# Reading a minibinder interface on a cyanobacterial HTH HARE-type protein

A methionine projects from a helix in the middle of the binding site, offering a flexible, oily surface to pack against. To one side lie more hydrophobic residues, and to the other a positively charged patch of arginine and lysine. The target is an HTH HARE-type domain-containing protein from Cyanophyceae, and the sequence shown may be just one domain of it.

Target sequence: MALSLEQKRKAIEADIIQRKEQLAQKEDELMHLQILIPQLKAAIANHESMLKSLTRGVEESTDTLNLEQTIHRSPMDMLRNEFKGMRLGNIAAQVLDEHSISLTTTELARLIYETKNSDEFSRARNSLSAELRTGVRDSHPRWKKIGRNAYASLQYSQEEAA

Starting minibinder, 81 residues: SEKERYRKLYEATKKEYAELEKQGKALSPEGVALQSIIIFLEALLAASPEQQQDLKEMVEDNLDNEDPYMRQQAYLYKQAL

This is the structural model for those sequences.
């Protein structure tokens, strides 16, 4: 049976409908990925922070080097030039001792790191947060927690001035 | 006891995750959330009392994190505590 113009038109219309359904499905998948990716990034950051709490910084894990084969540079590579080669705990102690005020984790991160974008800053800040939190419970702590996300040198005091 | 409560929640959460996994949704937003809770509870159950305190402080510090997804994770963990 020869295809009429009507039959050809109906076939094209059916194909358009099919393509629209495929597009809608792909748009739904994209929307789910747009939610999932930042959720995974947050989960990874928290799991890395948990690992640091469970190891207390006693072990400088070589497994971190394997994770650095990603497309994102590590917080260690974001350190300002004056801090390159220093351990993060020594950097945090030095910066807090040089400032006679309490500093938030965000303020400390801005002093310690030079980042290219907000994603890099978020990763650096979260890494620093874990270091600061665990350092308060060190056997020989070099800083103290003043409040949520706020730290100061051991010499910092708010009590009476003479 | 607090550890007994964590263990019971851990087992319940693992069962819920297993059902989601059977549906092919392990890498959905819901699957990632359940997996996050499972890993957090494993850390709590393995932790010393001092390490548990560090983990609880991590949660409290992140309740006002500038990143809304970090805040979301913190609220999930806090519900388990």
């Amino acid at each position: 049976m020869a295809l009429s113009l009507e039959q050809k038109r109906k076939a094209i219309e059916a194909d358009i409908i099919q393509r629209k359904e495929q597009l809608a499905q792909k748009e739904d998948e994209l929307m789910h990925l747009q939610i999932l990716i930042p959720q995974l990034k947050a989960a990874i950051a928290n799991h890395e922070s948990m690992l640091k709490s469970l190891t207390r910084g006693v072990e400088e894990s070589t497994d971190t080097l394997n994770l650095e084969q990603t497309i994102h540079r590590s917080p260690m590579d974001m350190l300002r030039n004056e801090f390159k080669g220093m351990r993060l705990g020594n950097i945090a102690a030095q910066v807090l001792d040089e400032h006679s005020i309490s500093l938030t984790t965000t303020e400390l991160a801005r002093l310690i790191y030079e980042t290219k974008n907000s994603d890099e800053f978020s990763r650096a800040r979260n890494s620093l947060s874990a270091e600061l939190r665990t350092g308060v419970r060190d056997s020989h702590p070099r800083w103290k927690k003043i409040g949520r996300n706020a730290y100061a040198s051991l010499q910092y005091s708010q009590e009476e001035a003479a | 006891s607090e550890k007994e409560r964590y263990r019971k929640l851990y087992e319940a959460t693992k069962k819920e995750y297993a059902e989601l996994e059977k549906q092919g949704k392990a890498l959905s937003p819901e699957g990632v959330a359940l997996q996050s809770i499972i890993i957090f509870l494993e850390a709590l159950l393995a932790a010393s009392p001092e390490q548990q305190q560090d983990l609880k402080e991590m949660v409290e510090d992140n309740l006002d994190n500038e990143d809304p997804y970090m805040r979301q994770q913190a609220y999930l963990y806090k519900q388990a505590l």

All structures and outcomes here are computed, by predicting each complex and assessing its interface, and none is measured. Each mutant is made from and compared with the baseline, the best design so far. Mutations are always in the binder.

At the start, binder Phe40, Leu55, Met58 and Tyr77 surround that methionine, target Met50. Binder helix 2 lies along the hydrophobic stretch, while helix 3 presents acidic side chains to the charged patch.

## Ala47Arg/Asp61Asn/Tyr77His

Ala47Arg/Asp61Asn/Tyr77His ranks lower than the baseline. Originally, binder Asp61 forms a salt bridge with target Lys145, Tyr77 rests against target Asn46 and Met50, and loop residue Ala47 grazes target Leu54. The mutant cannot be placed reliably, so its contacts are unknown. Losing a charge or shrinking an aromatic ring could each contribute.

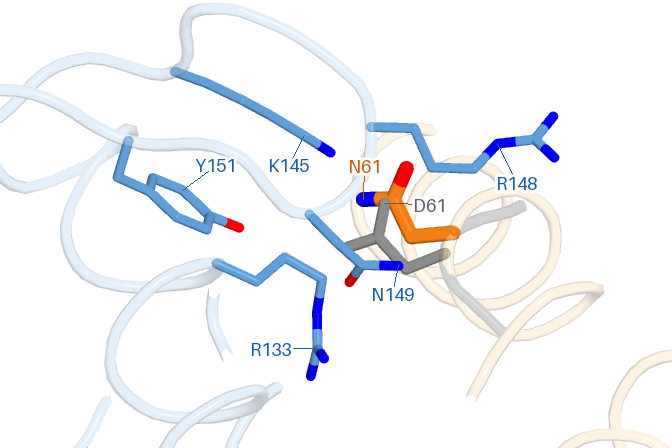
Asp61Asn overlaid on the baseline pose, with the old side chain gray, the new one orange, and target residues including Lys145 and Asn149 blue. Here and below, any dashes link polar atoms that lie close in one sampled model; the description keeps to bonds found in a majority of the models.

## Ala80His

Ala80His scores about level with the baseline and is not kept. Neither side chain at this helix 4 position holds a steady contact. Elsewhere, binder Ser36 gains a hydrogen bond to target His47 while binder Asp64 and Gln73 lose packing, changes that may offset one another.

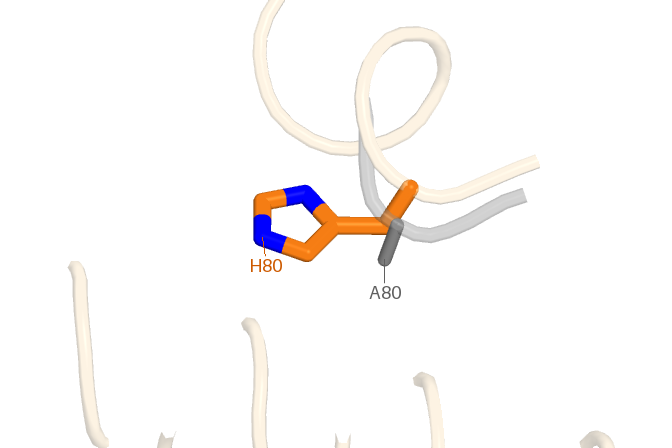
Ala80His, with no target residue near enough to draw.

## Asp64Leu/Tyr69Phe

The calculation strongly disfavors Asp64Leu/Tyr69Phe. In the baseline, Asp64 on helix 3 pairs with target Arg148 and hydrogen-bonds to target Asn149, while Tyr69 on helix 4 lies against target Pro38 and Gln39. No dependable complex emerges. Leucine cannot supply those polar interactions, a plausible cause, although the missing tyrosine hydroxyl may also matter.

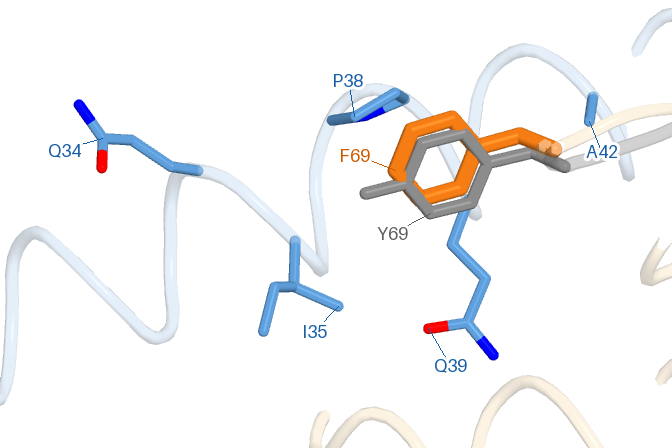
Tyr69Phe beside target Pro38, Gln39 and Ala42.

## Asp54Gln/Glu57Asp

Asp54Gln/Glu57Asp scores below the baseline. Both original helix 3 residues form salt bridges with target Arg137 and also contact target Arg133. The mutant's placement is uncertain, but the chemistry suggests a cost: glutamine removes a charge, and aspartate keeps one on a shorter arm.

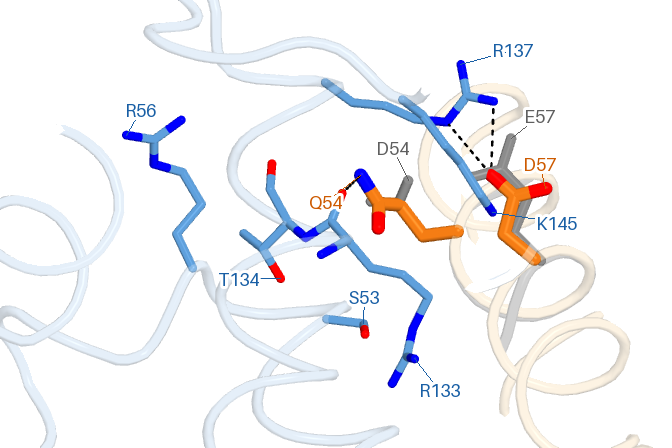
Asp54Gln/Glu57Asp near target Arg133, Arg137 and Lys145.

## Gln51Arg/Glu57Asp

With Gln51Arg/Glu57Asp, the modelled interaction gets much weaker. Gln51 on helix 3 normally lies against target Leu54 and hydrogen-bonds to its backbone. The prediction no longer settles on a binding arrangement. Arginine may fit poorly there, but the shortened acid at position 57 is again a suspect.

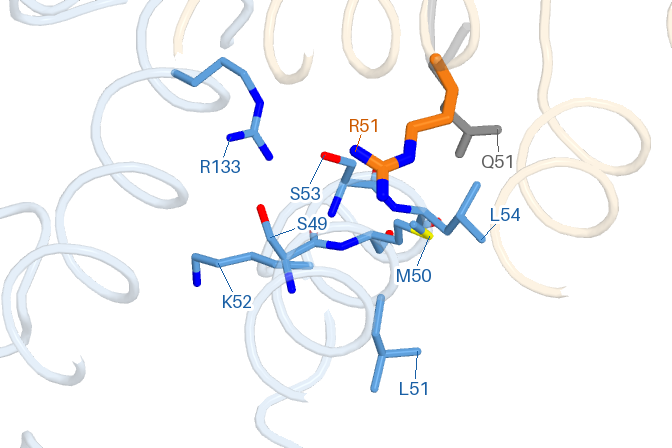
Gln51Arg overlaid on the baseline pose, near target Ser53 and Leu54.

## Asn65Ala

Asn65Ala is computed to be unfavorable. This loop asparagine only brushes target Arg125 and Asn126, yet the alanine mutant has no trustworthy docking. Such light contacts do not explain the result; perhaps asparagine helps shape the loop.

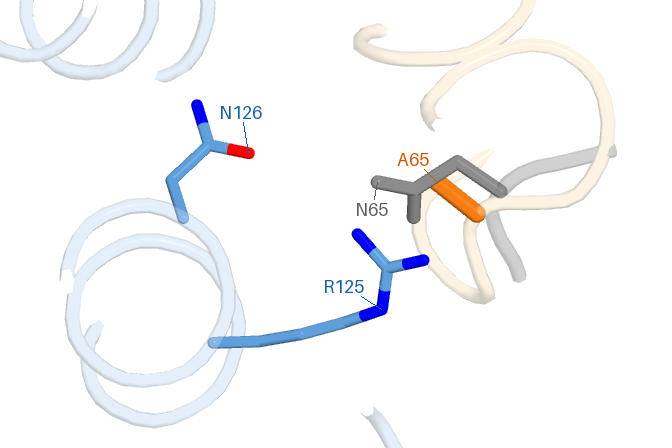
Asn65Ala near target Arg125 and Asn126.

## Leu55Met

Leu55Met ranks lower. Either side chain packs from helix 3 against target Met50. However, binder Asp54 loses its backbone hydrogen bond to target Arg133, and binder Glu57 stops packing against that arginine. A new salt bridge from binder Glu66 to target Arg125 apparently does not compensate. Leucine's particular shape may seat the helix better.

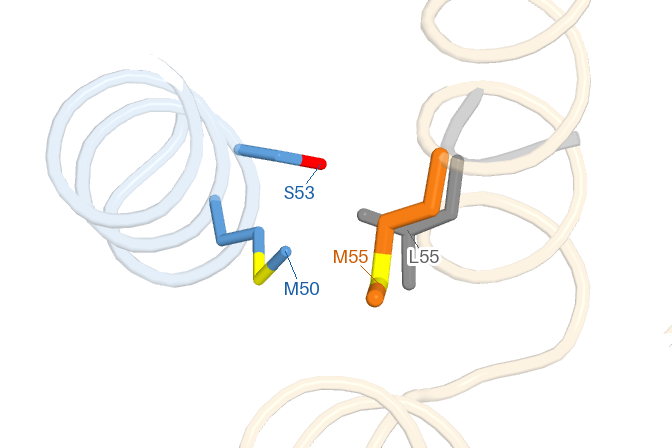
Leu55Met beside target Met50 and Ser53.

## Pro29Val/Ala47Tyr/Asp61Gln

Pro29Val/Ala47Tyr/Asp61Gln scores far below the baseline. Loop residue Pro29 ordinarily rests on target Ile35, with its backbone hydrogen-bonded to target Gln39. The mutant's contacts cannot be read with confidence. A looser loop, added bulk at position 47 and loss of the charge facing target Lys145 are all possible causes.

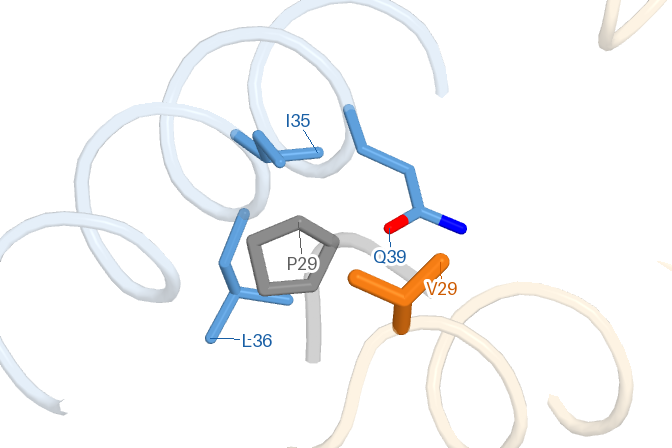
Pro29Val near target Ile35, Leu36 and Gln39.

## Val32Leu/Leu55Val

Val32Leu/Leu55Val is disfavored by the calculation. Val32 on helix 2 nestles among target Leu36, Gln39 and Leu40, and Leu55 meets target Met50. Exchanging them preserves hydrophobicity but leaves the pose in doubt, suggesting that size and branching matter at one or both positions.

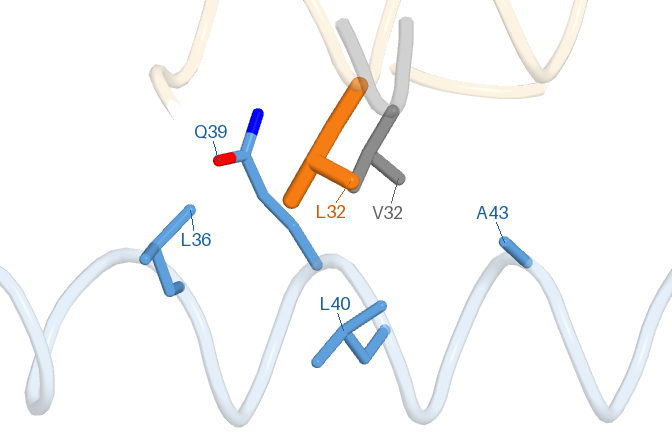
Val32Leu among target Leu36, Gln39, Leu40 and Ala43.

## Glu66Leu

Glu66Leu makes the modelled interaction far weaker. The loop glutamate makes only glancing contact with target Thr106, and the mutant finds no reliable position. The contacts offer little explanation, though an acid may suit a loop near positive target residues better than an oily group does.

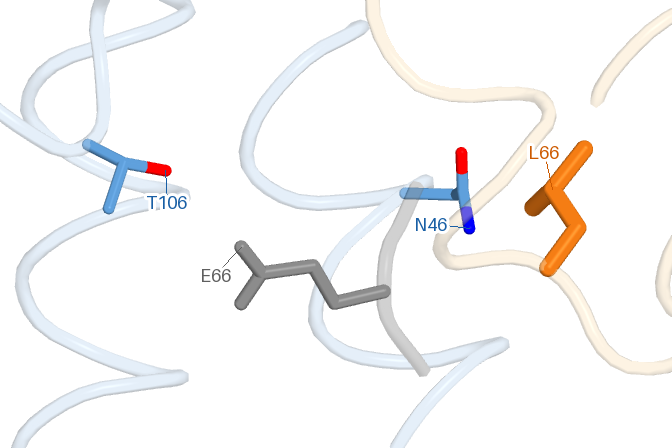
Glu66Leu overlaid on the baseline pose, near target Asn46 and Thr106.

## Glu57Tyr/Glu60Gly

Glu57Tyr/Glu60Gly ranks much lower. On helix 3, Glu57 pairs with target Arg137 and Glu60 with target Arg148. Both charges disappear, and no convincing complex is predicted. This mutant alone cannot tell us which change matters more.

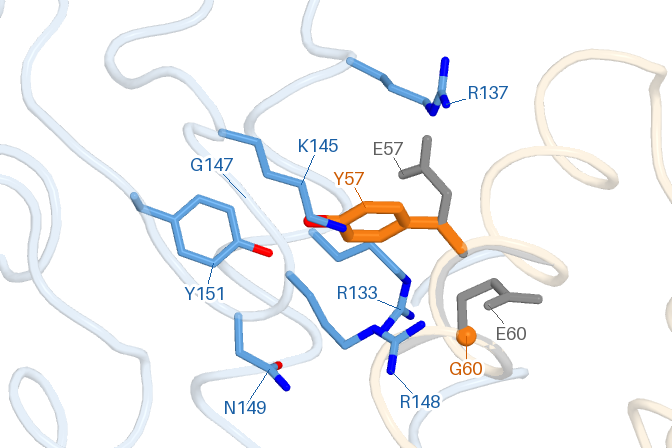
Glu57Tyr/Glu60Gly overlaid on the baseline pose, near target Arg133, Arg137 and Arg148.

## Gln53Ala

Gln53Ala is favored by the calculation and replaces the starting design as the baseline. The helix 3 glutamine packs against target Arg137, which alanine hardly reaches. Binder Glu57 gains packing and a salt bridge with target Lys145, while binder Asn62 loses its hydrogen bond to target Asn46 and binder Asp64 its packing against target Arg148. Trimming the side chain may let the neighboring charges pair more effectively.

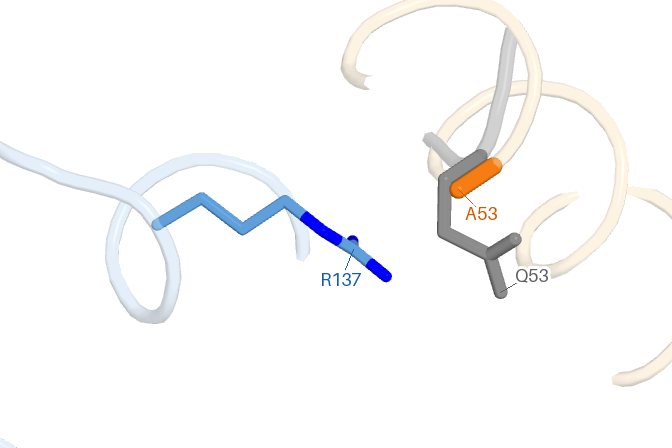
Gln53Ala beside target Arg137.

## Leu27Gln/Gln51Leu/Asp67Glu

Leu27Gln/Gln51Leu/Asp67Glu is computed to be highly unfavorable. Loop positions 27 and 67 only skim the target before and after. Leu51 still lies against target Leu54, but its side chain cannot hydrogen-bond to the backbone. Despite some gains elsewhere, binder Asp54 loses packing against target Arg133 and Arg137, as does binder Met58 against target Ser49. The missing hydrogen bond may unsettle helix 3, though its effect is not isolated.

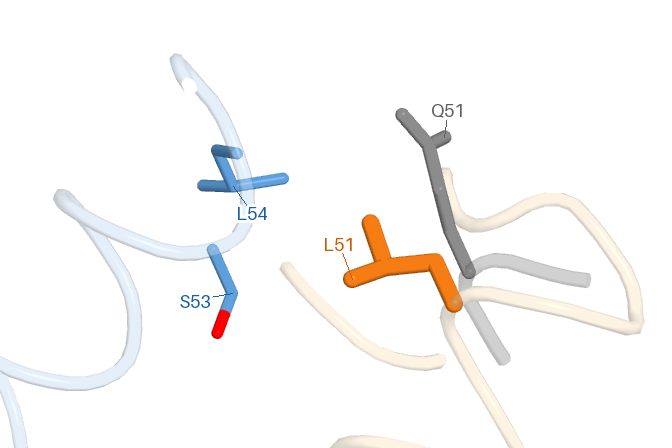
Gln51Leu beside target Ser53 and Leu54.

## Ala33Pro/Ile39Val/Gln52Glu

Ala33Pro/Ile39Val/Gln52Glu scores above the baseline, and all three mutations are carried forward. On helix 2, Pro33 packs against target Gln39, which alanine scarcely touches, and the smaller Val39 retains contact with target His47. Position 52 on helix 3 has no steady partner either way.

Binder Leu27 now meets target Leu40, and binder Ser36 and Asn62 hydrogen-bond to target His47 and Asn46, respectively. Helix 2 may fit more closely, but no single mutation can take the credit.

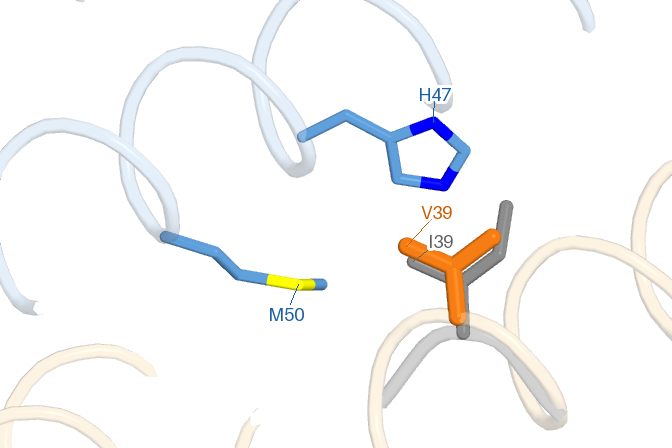
Ile39Val near target His47 and Met50.

## Glu60Gly/Ala80His

With Glu60Gly/Ala80His the modelled interaction gets stronger, and both mutations join the baseline. Gly60 gives up the salt bridge to target Arg148 but keeps the backbone hydrogen bond. His80 has no stable contact, while binder Pro29 gains packing against target His32.

These contacts do not clearly explain the gain, and Ala80His alone is neutral on an earlier baseline. Since glycine is tolerated here, Glu57Tyr becomes the likelier problem in Glu57Tyr/Glu60Gly, although the backgrounds differ.

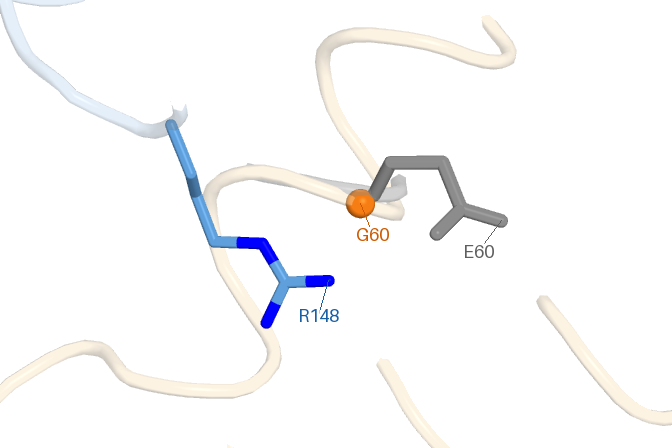
Glu60Gly beside target Arg148.

## Val39Thr/Gln51Ile/Leu55Asp

Val39Thr/Gln51Ile/Leu55Asp ranks far lower and is dropped. In the baseline, Val39 meets target His47, Gln51 bonds to the backbone of target Leu54, and Leu55 packs against target Met50 and Ser53. The mutant's binding mode is unresolved. Burying aspartate against methionine is probably costly, while threonine adds polarity and isoleucine lacks glutamine's hydrogen-bonding amide.

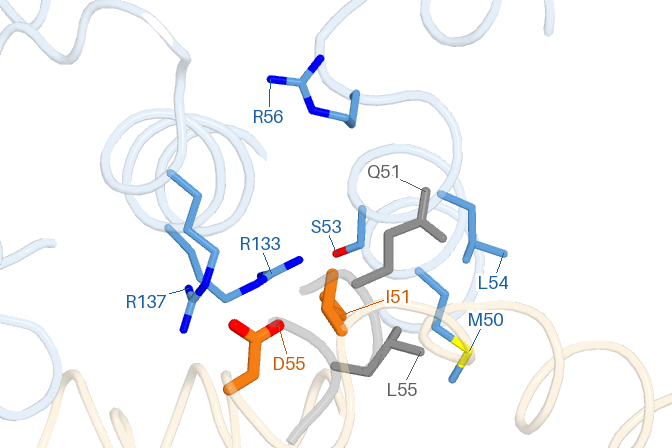
Leu55Asp and Gln51Ile overlaid on the baseline pose, near target Met50, Ser53 and Leu54.

## The resulting design

The best design carries Ala33Pro/Ile39Val/Gln52Glu/Gln53Ala/Glu60Gly/Ala80His. It ranks far above the start, and its interface is predicted with confidence.

Final sequence: SEKERYRKLYEATKKEYAELEKQGKALSPEGVPLQSIIVFLEALLAASPEQEADLKEMVGDNLDNEDPYMRQQAYLYKQHL

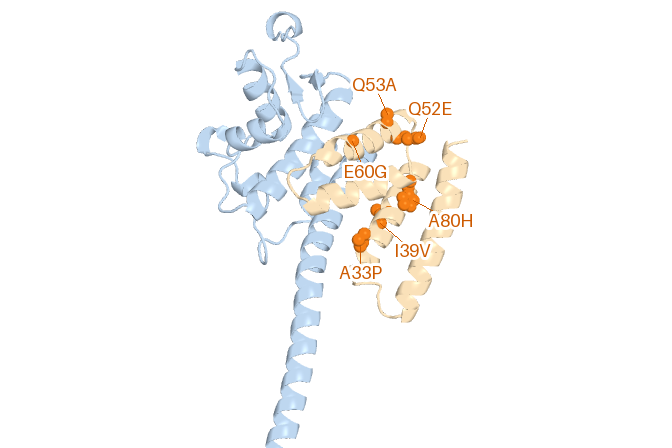
The final complex, with the target pale blue, the binder pale orange, and side chains that differ from the start as orange spheres.

## What this target wants from a binder

The predictions favor closely fitted hydrophobic and aromatic side chains around target Met50, supplied by binder Phe40, Leu55, Met58 and Tyr77. Even methionine in place of Leu55 ranks lower. Binder Leu27, Pro29, Val32, Pro33, Val39, Tyr69 and Met70 extend the packing along the same target helix.

At the charged patch, they favor acids at binder positions 54, 57 and 61, facing target Arg133, Arg137 and Lys145, while small residues suffice at 53 and 60. Polar binder residues Ser36, Gln51, Asn62, Asp64 and Asn65 supply hydrogen bonds.

The calculations argue against neutralizing or shortening those key acids, replacing Gln51, or putting a charge at position 55, though this evidence comes from combined mutations. Single mutants also caution against nonpolar replacements at binder Asn65 and Glu66, however slight their starting contacts appear.